Client: The target is an HPr kinase/phosphorylase C-terminal domain-containing protein from a Gammaproteobacteria bacterium.

Target sequence: MTRNSLSESHHGILMNLSGYGVFITGKPGIGKSSLAIELLHHDYQLIADDVIDFELDNHSNVVGHCPDMLSGLLHSRELGLLSVPDLFGIEAWAKQFKLDHVIYLQKNSLQSSSIMPEPDVYTVCGKPFSVLKLDINNPASLHHRIMTWLAKQSSNNDTATDFCKRQQHQMALQ

Starting minibinder: SPPLSEEELEEIAEILPSRYKELRYRLFDVTRRYREREAREGPNEEDEEAYEREKRAIEAAIEAIERLHERLFA

Backbone model:
Amino acid sequence: MTRNSLSESHHGILMNLSGYGVFITGKPGIGKSSLAIELLHHDYQLIADDVIDFELDNHSNVVGHCPDMLSGLLHSRELGLLSVPDLFGIEAWAKQFKLDHVIYLQKNSLQSSSIMPEPDVYTVCGKPFSVLKLDINNPASLHHRIMTWLAKQSSNNDTATDFCKRQQHQMALQ
Amino acid sequence: SPPLSEEELEEIAEILPSRYKELRYRLFDVTRRYREREAREGPNEEDEEAYEREKRAIEAAIEAIERLHERLFA
């Protein structure tokens, strides 16, 4: 494969979740395609299933691309080969998207060091990304857990400011 | 020779992306294993040569799949 010798290939699913590029990875068969189908029904956008080609753009952003051969396709063990544009509309798939966040799906929560203070890191094209590890055995909705985490990541830059606003509000009420 | 039937084209349309994905995963996995070993044990010329040989073979197979897909569905 000579056309993408400078790109970095990763195994997983890349989706656009409300403007955030989210790379969802984990062992084969962990349920990534089922999660993708659920997210598509919530009007989120697929970029790539199974194979994502990442590269740096002119602004040092990591951008994931769907291989041409797999454009618009989602493979489901139970449902077979799916055309995302045909089933969910043309806007449900995009050729590329900037990577913002990484999620790793896993089974054994006892081996999950969720009590560890340090975030796990997943490196793409030399750039580090914090990883959310999610246990698929947890009965709480993966969709809700993912969207809550994304909201938290979006507000982390403002956590100190937000805390100060709440403190000032409470003092005013007294 | 006669053109492929619609049924044959439908089967090929599913088989080619599936084979492509298998080859792309194999390339990813071979590369990951090589990089992990190199990081752990340092550079090794025999390992690099073996890796490059397998990489090239997989890439050639991927290119053949892409060419066939273009011939049949472009």

Consultant: All structures and binding outcomes here are computed rather than measured.

Client: The first step is R24S. On the binder's first helix, R24 forms a salt bridge with target D53, hydrogen-bonds to S9 and packs against V51. Would the variant lose grip?

Consultant: Yes, its predicted grip loosens sharply, and no reliable pose emerges. Serine probably lacks the reach and charge to replace arginine. The starting sequence remains our working design.

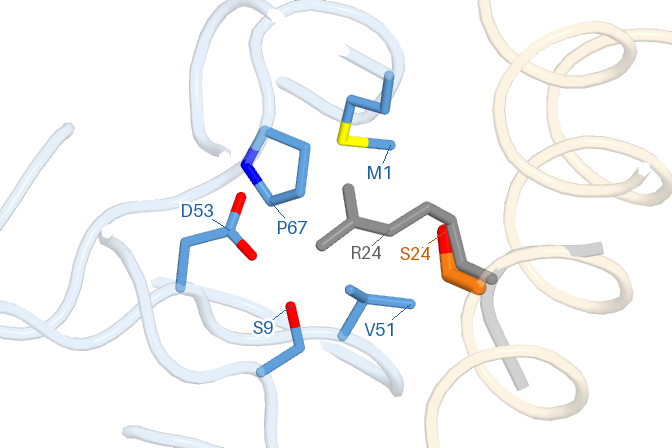
R24S laid onto the earlier pose near target S9, V51 and D53, with the old side chain gray, the new one orange and target residues blue. These views use one predicted model apiece and draw its polar contacts as dashes; the description keeps to bonds found in a majority of the models.

Client: Would R24L, at that same site, make binding worse or better?

Consultant: Far worse in the prediction, again with no trustworthy pose. Leucine offers greasy bulk but cannot pair with target D53 or S9, which suggests packing alone is insufficient.

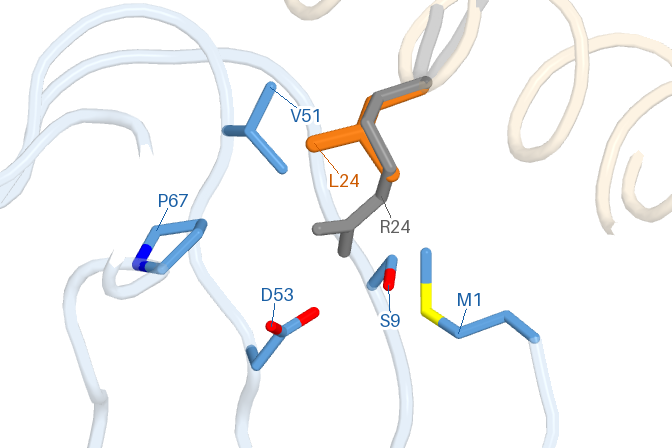
R24L laid onto the earlier pose near target S9, V51 and D53.

Client: Does Y20W/E66K strengthen the hold? Y20 rests on target P67, M69 and L70, while E66, on the second helix, has no steady contact.

Consultant: No, predicted binding gets much weaker. W20 keeps those partners and adds target V51, and K66 grazes M69, but binder K21 loses its salt bridge to target D49. The larger ring may shift the helix, though neither mutation can be blamed alone.

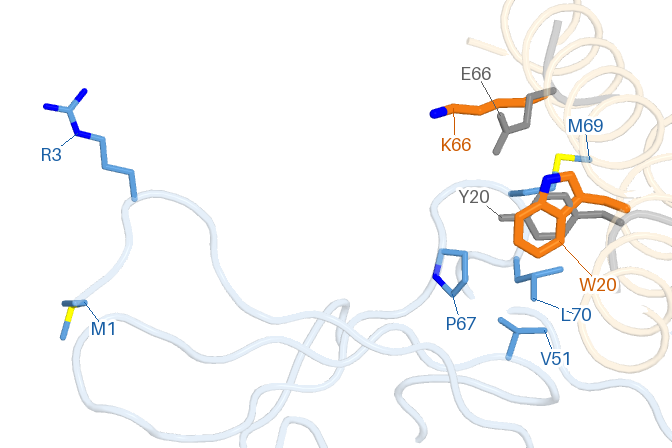
Y20W/E66K with target V51, P67, M69 and L70.

Client: Binder L16 only brushes target M69. What does L16E do to the complex?

Consultant: It is predicted to weaken it greatly. E16 finds no lasting partner, binder Y20 loses target P67, and binder R24 sits near the like-charged target R3. A charge beside this hydrophobic patch may unsettle the docking.

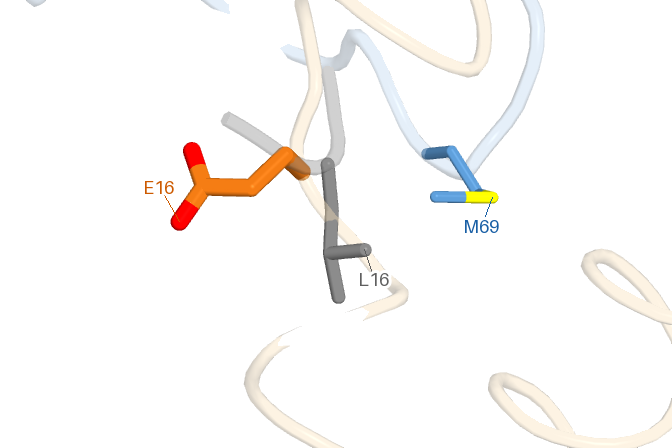
L16E with target M69.

Client: Binder H69, on the second helix, lies against target M69. Would H69Q lose grip?

Consultant: No, the modelled grip stays about the same. Glutamine also packs there, so the ring seems dispensable. The working design is unchanged.

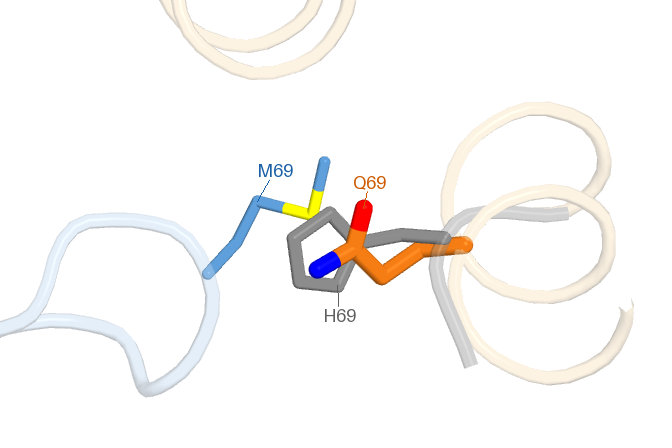
H69Q with target M69.

Client: Would A13G/E63R be worse or better? A13 grazes target L81, and E63 has no steady partner.

Consultant: Neither, by prediction. G13 still grazes L81 and R63 stays unengaged, so both probably lie outside the main interface.

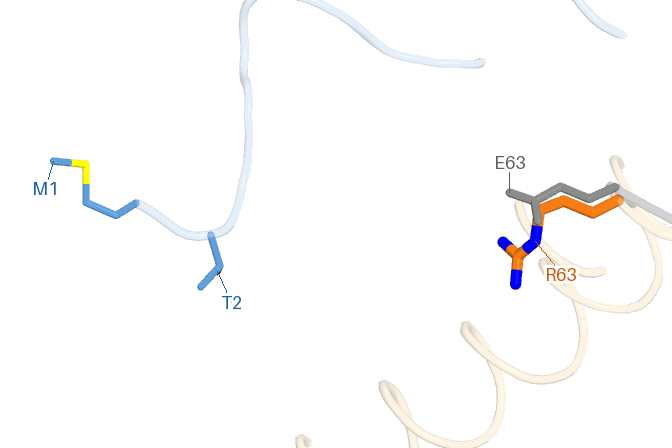
E63R with target M1 and T2.

Client: Does P17V/Y25H strengthen the hold? Both are on the first helix, P17 against target L73 and Y25 against target H11.

Consultant: Yes, predicted binding strengthens, and this becomes the working design. V17 keeps L73, while H25 keeps H11 and now also packs against and hydrogen-bonds to target D50. Binder K21 loses its bridge to target D49. Histidine may suit this polar spot, and valine restores the backbone hydrogen-bond donor that proline lacks, but their contributions are not separated.

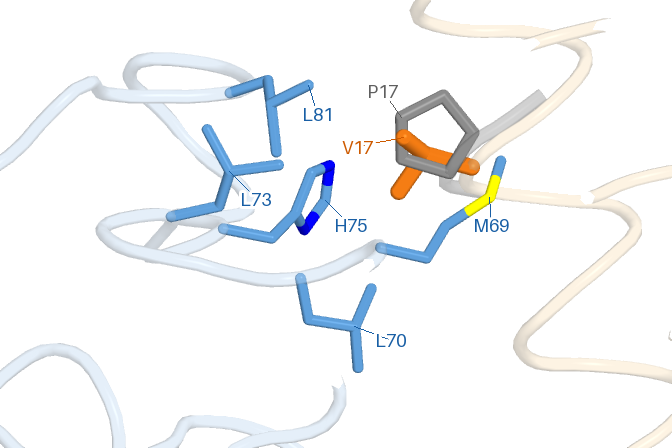
P17V with target L70, L73, H75 and L81.

Client: Binder F28, further along that helix, packs against target H11. What does F28T do to the complex?

Consultant: It strengthens the modelled complex and is carried forward. T28 still packs on H11 and adds a hydrogen bond to it, and binder K21 regains its bridge to target D49. That histidine apparently prefers a small polar partner here to a large hydrophobic ring.

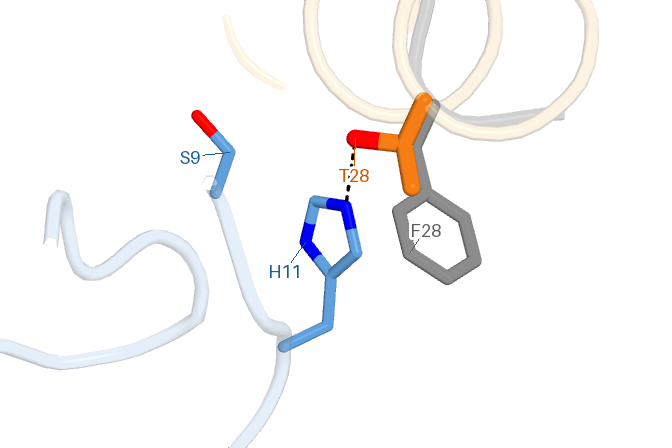
F28T with target S9 and H11.

Client: The working design now carries P17V/Y25H/F28T, and Y20 still covers target P67, M69 and L70. Would Y20Q lose grip?

Consultant: Yes, the predicted grip loosens drastically, leaving no dependable pose. Glutamine probably cannot cover that hydrophobic loop as a flat aromatic ring does.

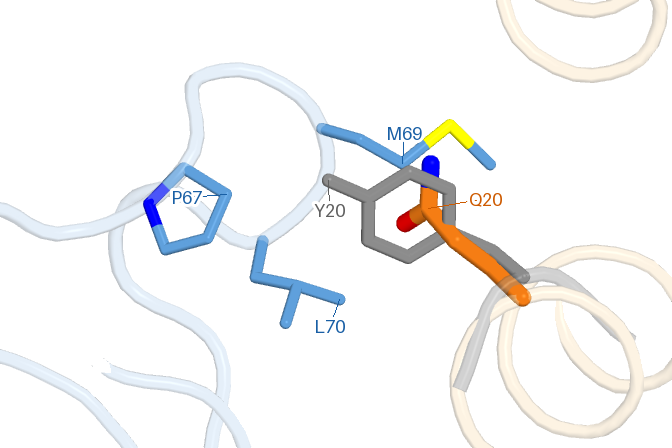
Y20Q laid onto the earlier pose near target P67, M69 and L70.

Client: Binder A13 now has no steady contact. Would A13L be worse or better?

Consultant: Neither, as computed. Leucine reaches target L81, but a contact at the rim seems to add little, so it is not kept.

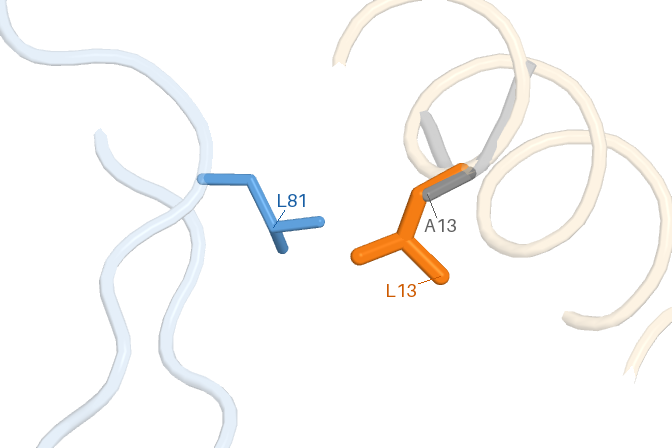
A13L with target L81.

Client: Binder E66 just skims target M69. Does E66V strengthen the hold?

Consultant: No, predicted binding stays roughly where it was. Valine packs against M69, but several binder residues already do, which may make another redundant.

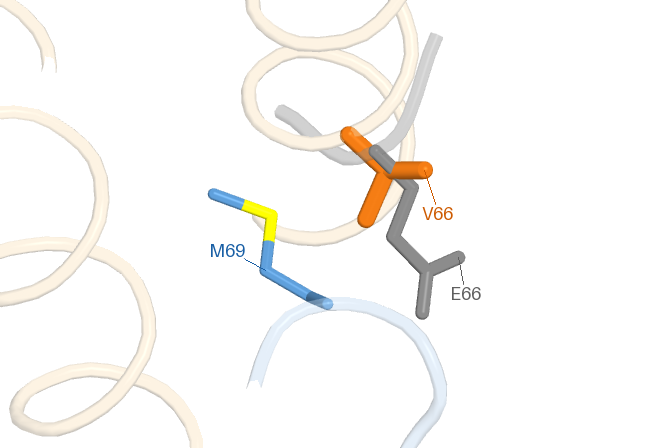
E66V with target M69.

Client: What does S5T/E46A do? Binder S5 is in a loop and E46 on the second helix, neither in steady contact.

Consultant: Nothing notable to predicted strength. Neither replacement engages the target, as fits positions away from the interface.

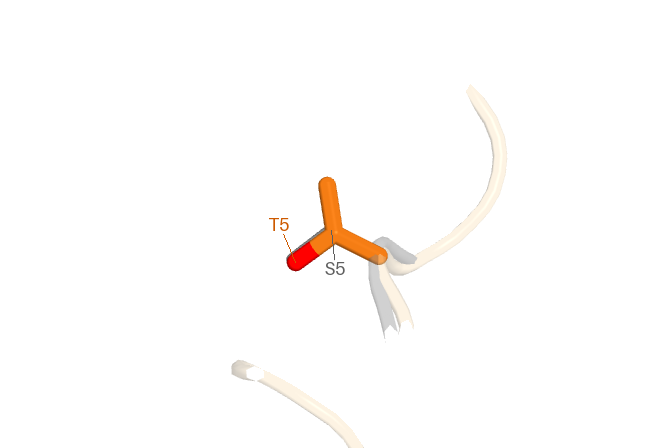
S5T, with no target residue close enough to draw.

Client: Binder I65, on the second helix, leans on target M69. Would I65V lose grip?

Consultant: No, the expected grip is much the same. Valine keeps the contact, so the missing methyl group seems unimportant.

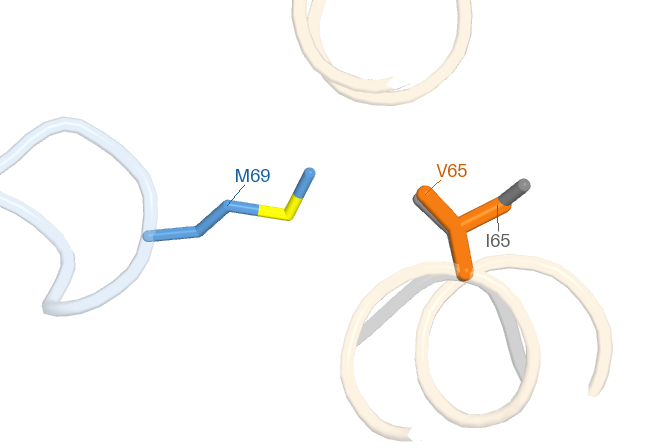
I65V with target M69.

Client: Would E10R/E66V be worse or better? Binder E10 has no steady partner, and E66 skims target M69.

Consultant: Neither, in the prediction. R10 stays unengaged, V66 only brushes M69 this time, and binder I65 loses its packing there. The details of second-helix contact appear to matter little.

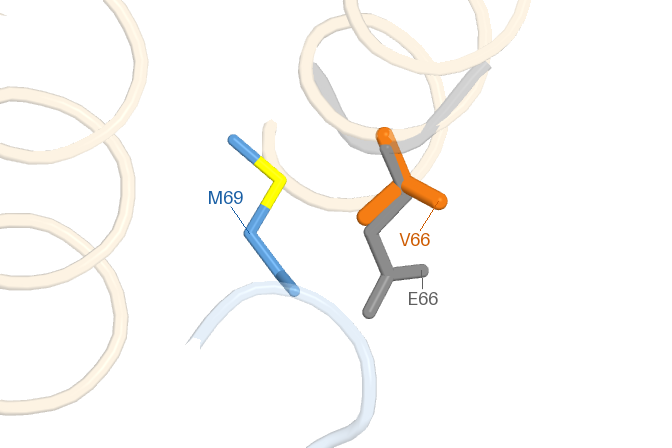
E66V with target M69.

Client: Does R24Q/T28G strengthen the hold? R24 engages target S9, V51 and D53, and T28 hydrogen-bonds to target H11.

Consultant: No, predicted binding becomes far weaker. Q24 keeps only V51, and G28 has no steady contact. Binder V17 also loses target L81, against which it has been packing, and binder K21 loses its bridge to target D49. The earlier R24 mutations suggest that losing arginine could be enough, but glycine also removes a hydrogen bond and may loosen the helix.

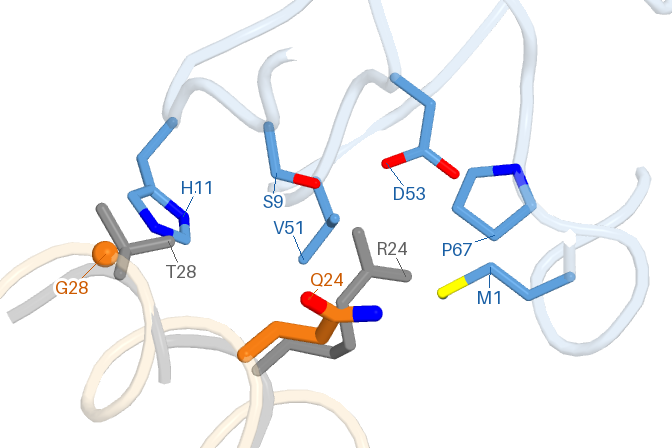
R24Q/T28G with target S9, H11, V51 and D53.

Client: In the working design, H25 packs against and hydrogen-bonds to both target H11 and D50. What does H25S do to the complex?

Consultant: It weakens the predicted complex. S25 holds neither partner, and binder T28 loses its hydrogen bond to H11. Serine is probably too short to span the site, and H25 may help position H11 for T28.

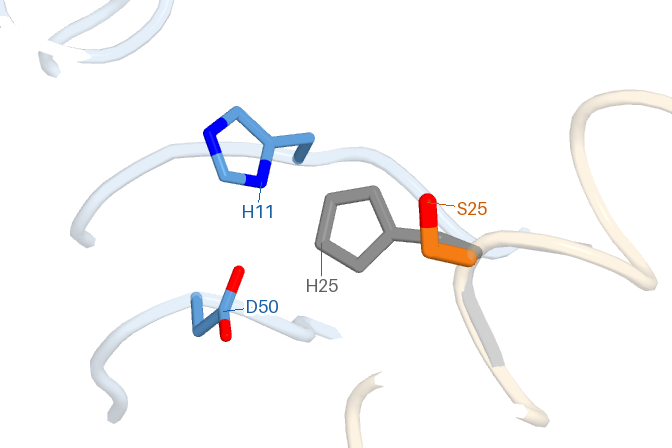
H25S with target H11 and D50.

Client: Which design comes out best overall?

Consultant: The one carrying P17V/Y25H/F28T. It is predicted to bind far better than the start, with a confidently modelled interface.

Final sequence: SPPLSEEELEEIAEILVSRYKELRHRLTDVTRRYREREAREGPNEEDEEAYEREKRAIEAAIEAIERLHERLFA

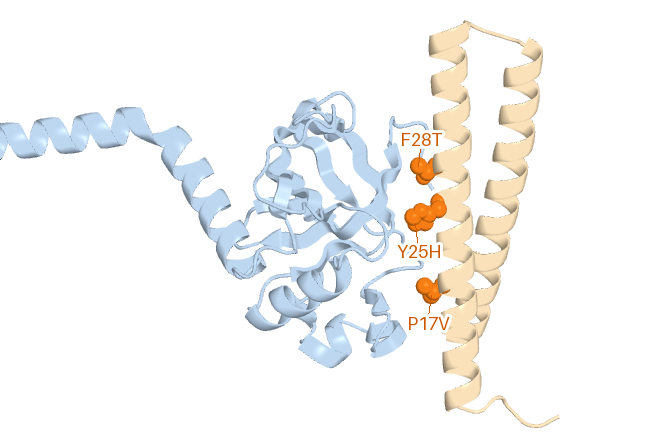
The whole final complex, with the target pale blue, the binder pale orange and the side chains that differ from the start as orange spheres.

Client: What does this target want from a binder?

Consultant: The predictions favor one helix carrying both polar and hydrophobic anchors. They favor arginine at binder position 24, reaching target D53, S9 and V51, and tyrosine at 20, covering target P67, M69 and L70. Around target H11 they favor hydrogen-bonding partners: histidine at binder 25, which also reaches target D50, and threonine at 28. Binder K21 pairs with target D49 in the best design, though it is never mutated and one improvement comes despite losing that bridge.

At the hydrophobic edge, the best design has binder V17 and E14 against target L81, and keeps L16. Binder positions 65, 66 and 69, around target M69, tolerate some change, but extra packing there or at 13 brings no predicted gain. The predictions argue against serine or leucine at binder 24, glutamine at 20, serine at 25 and glutamate at 16. Tryptophan at 20, glutamine at 24 and glycine at 28 are also suspect, though each appears only in a paired mutation.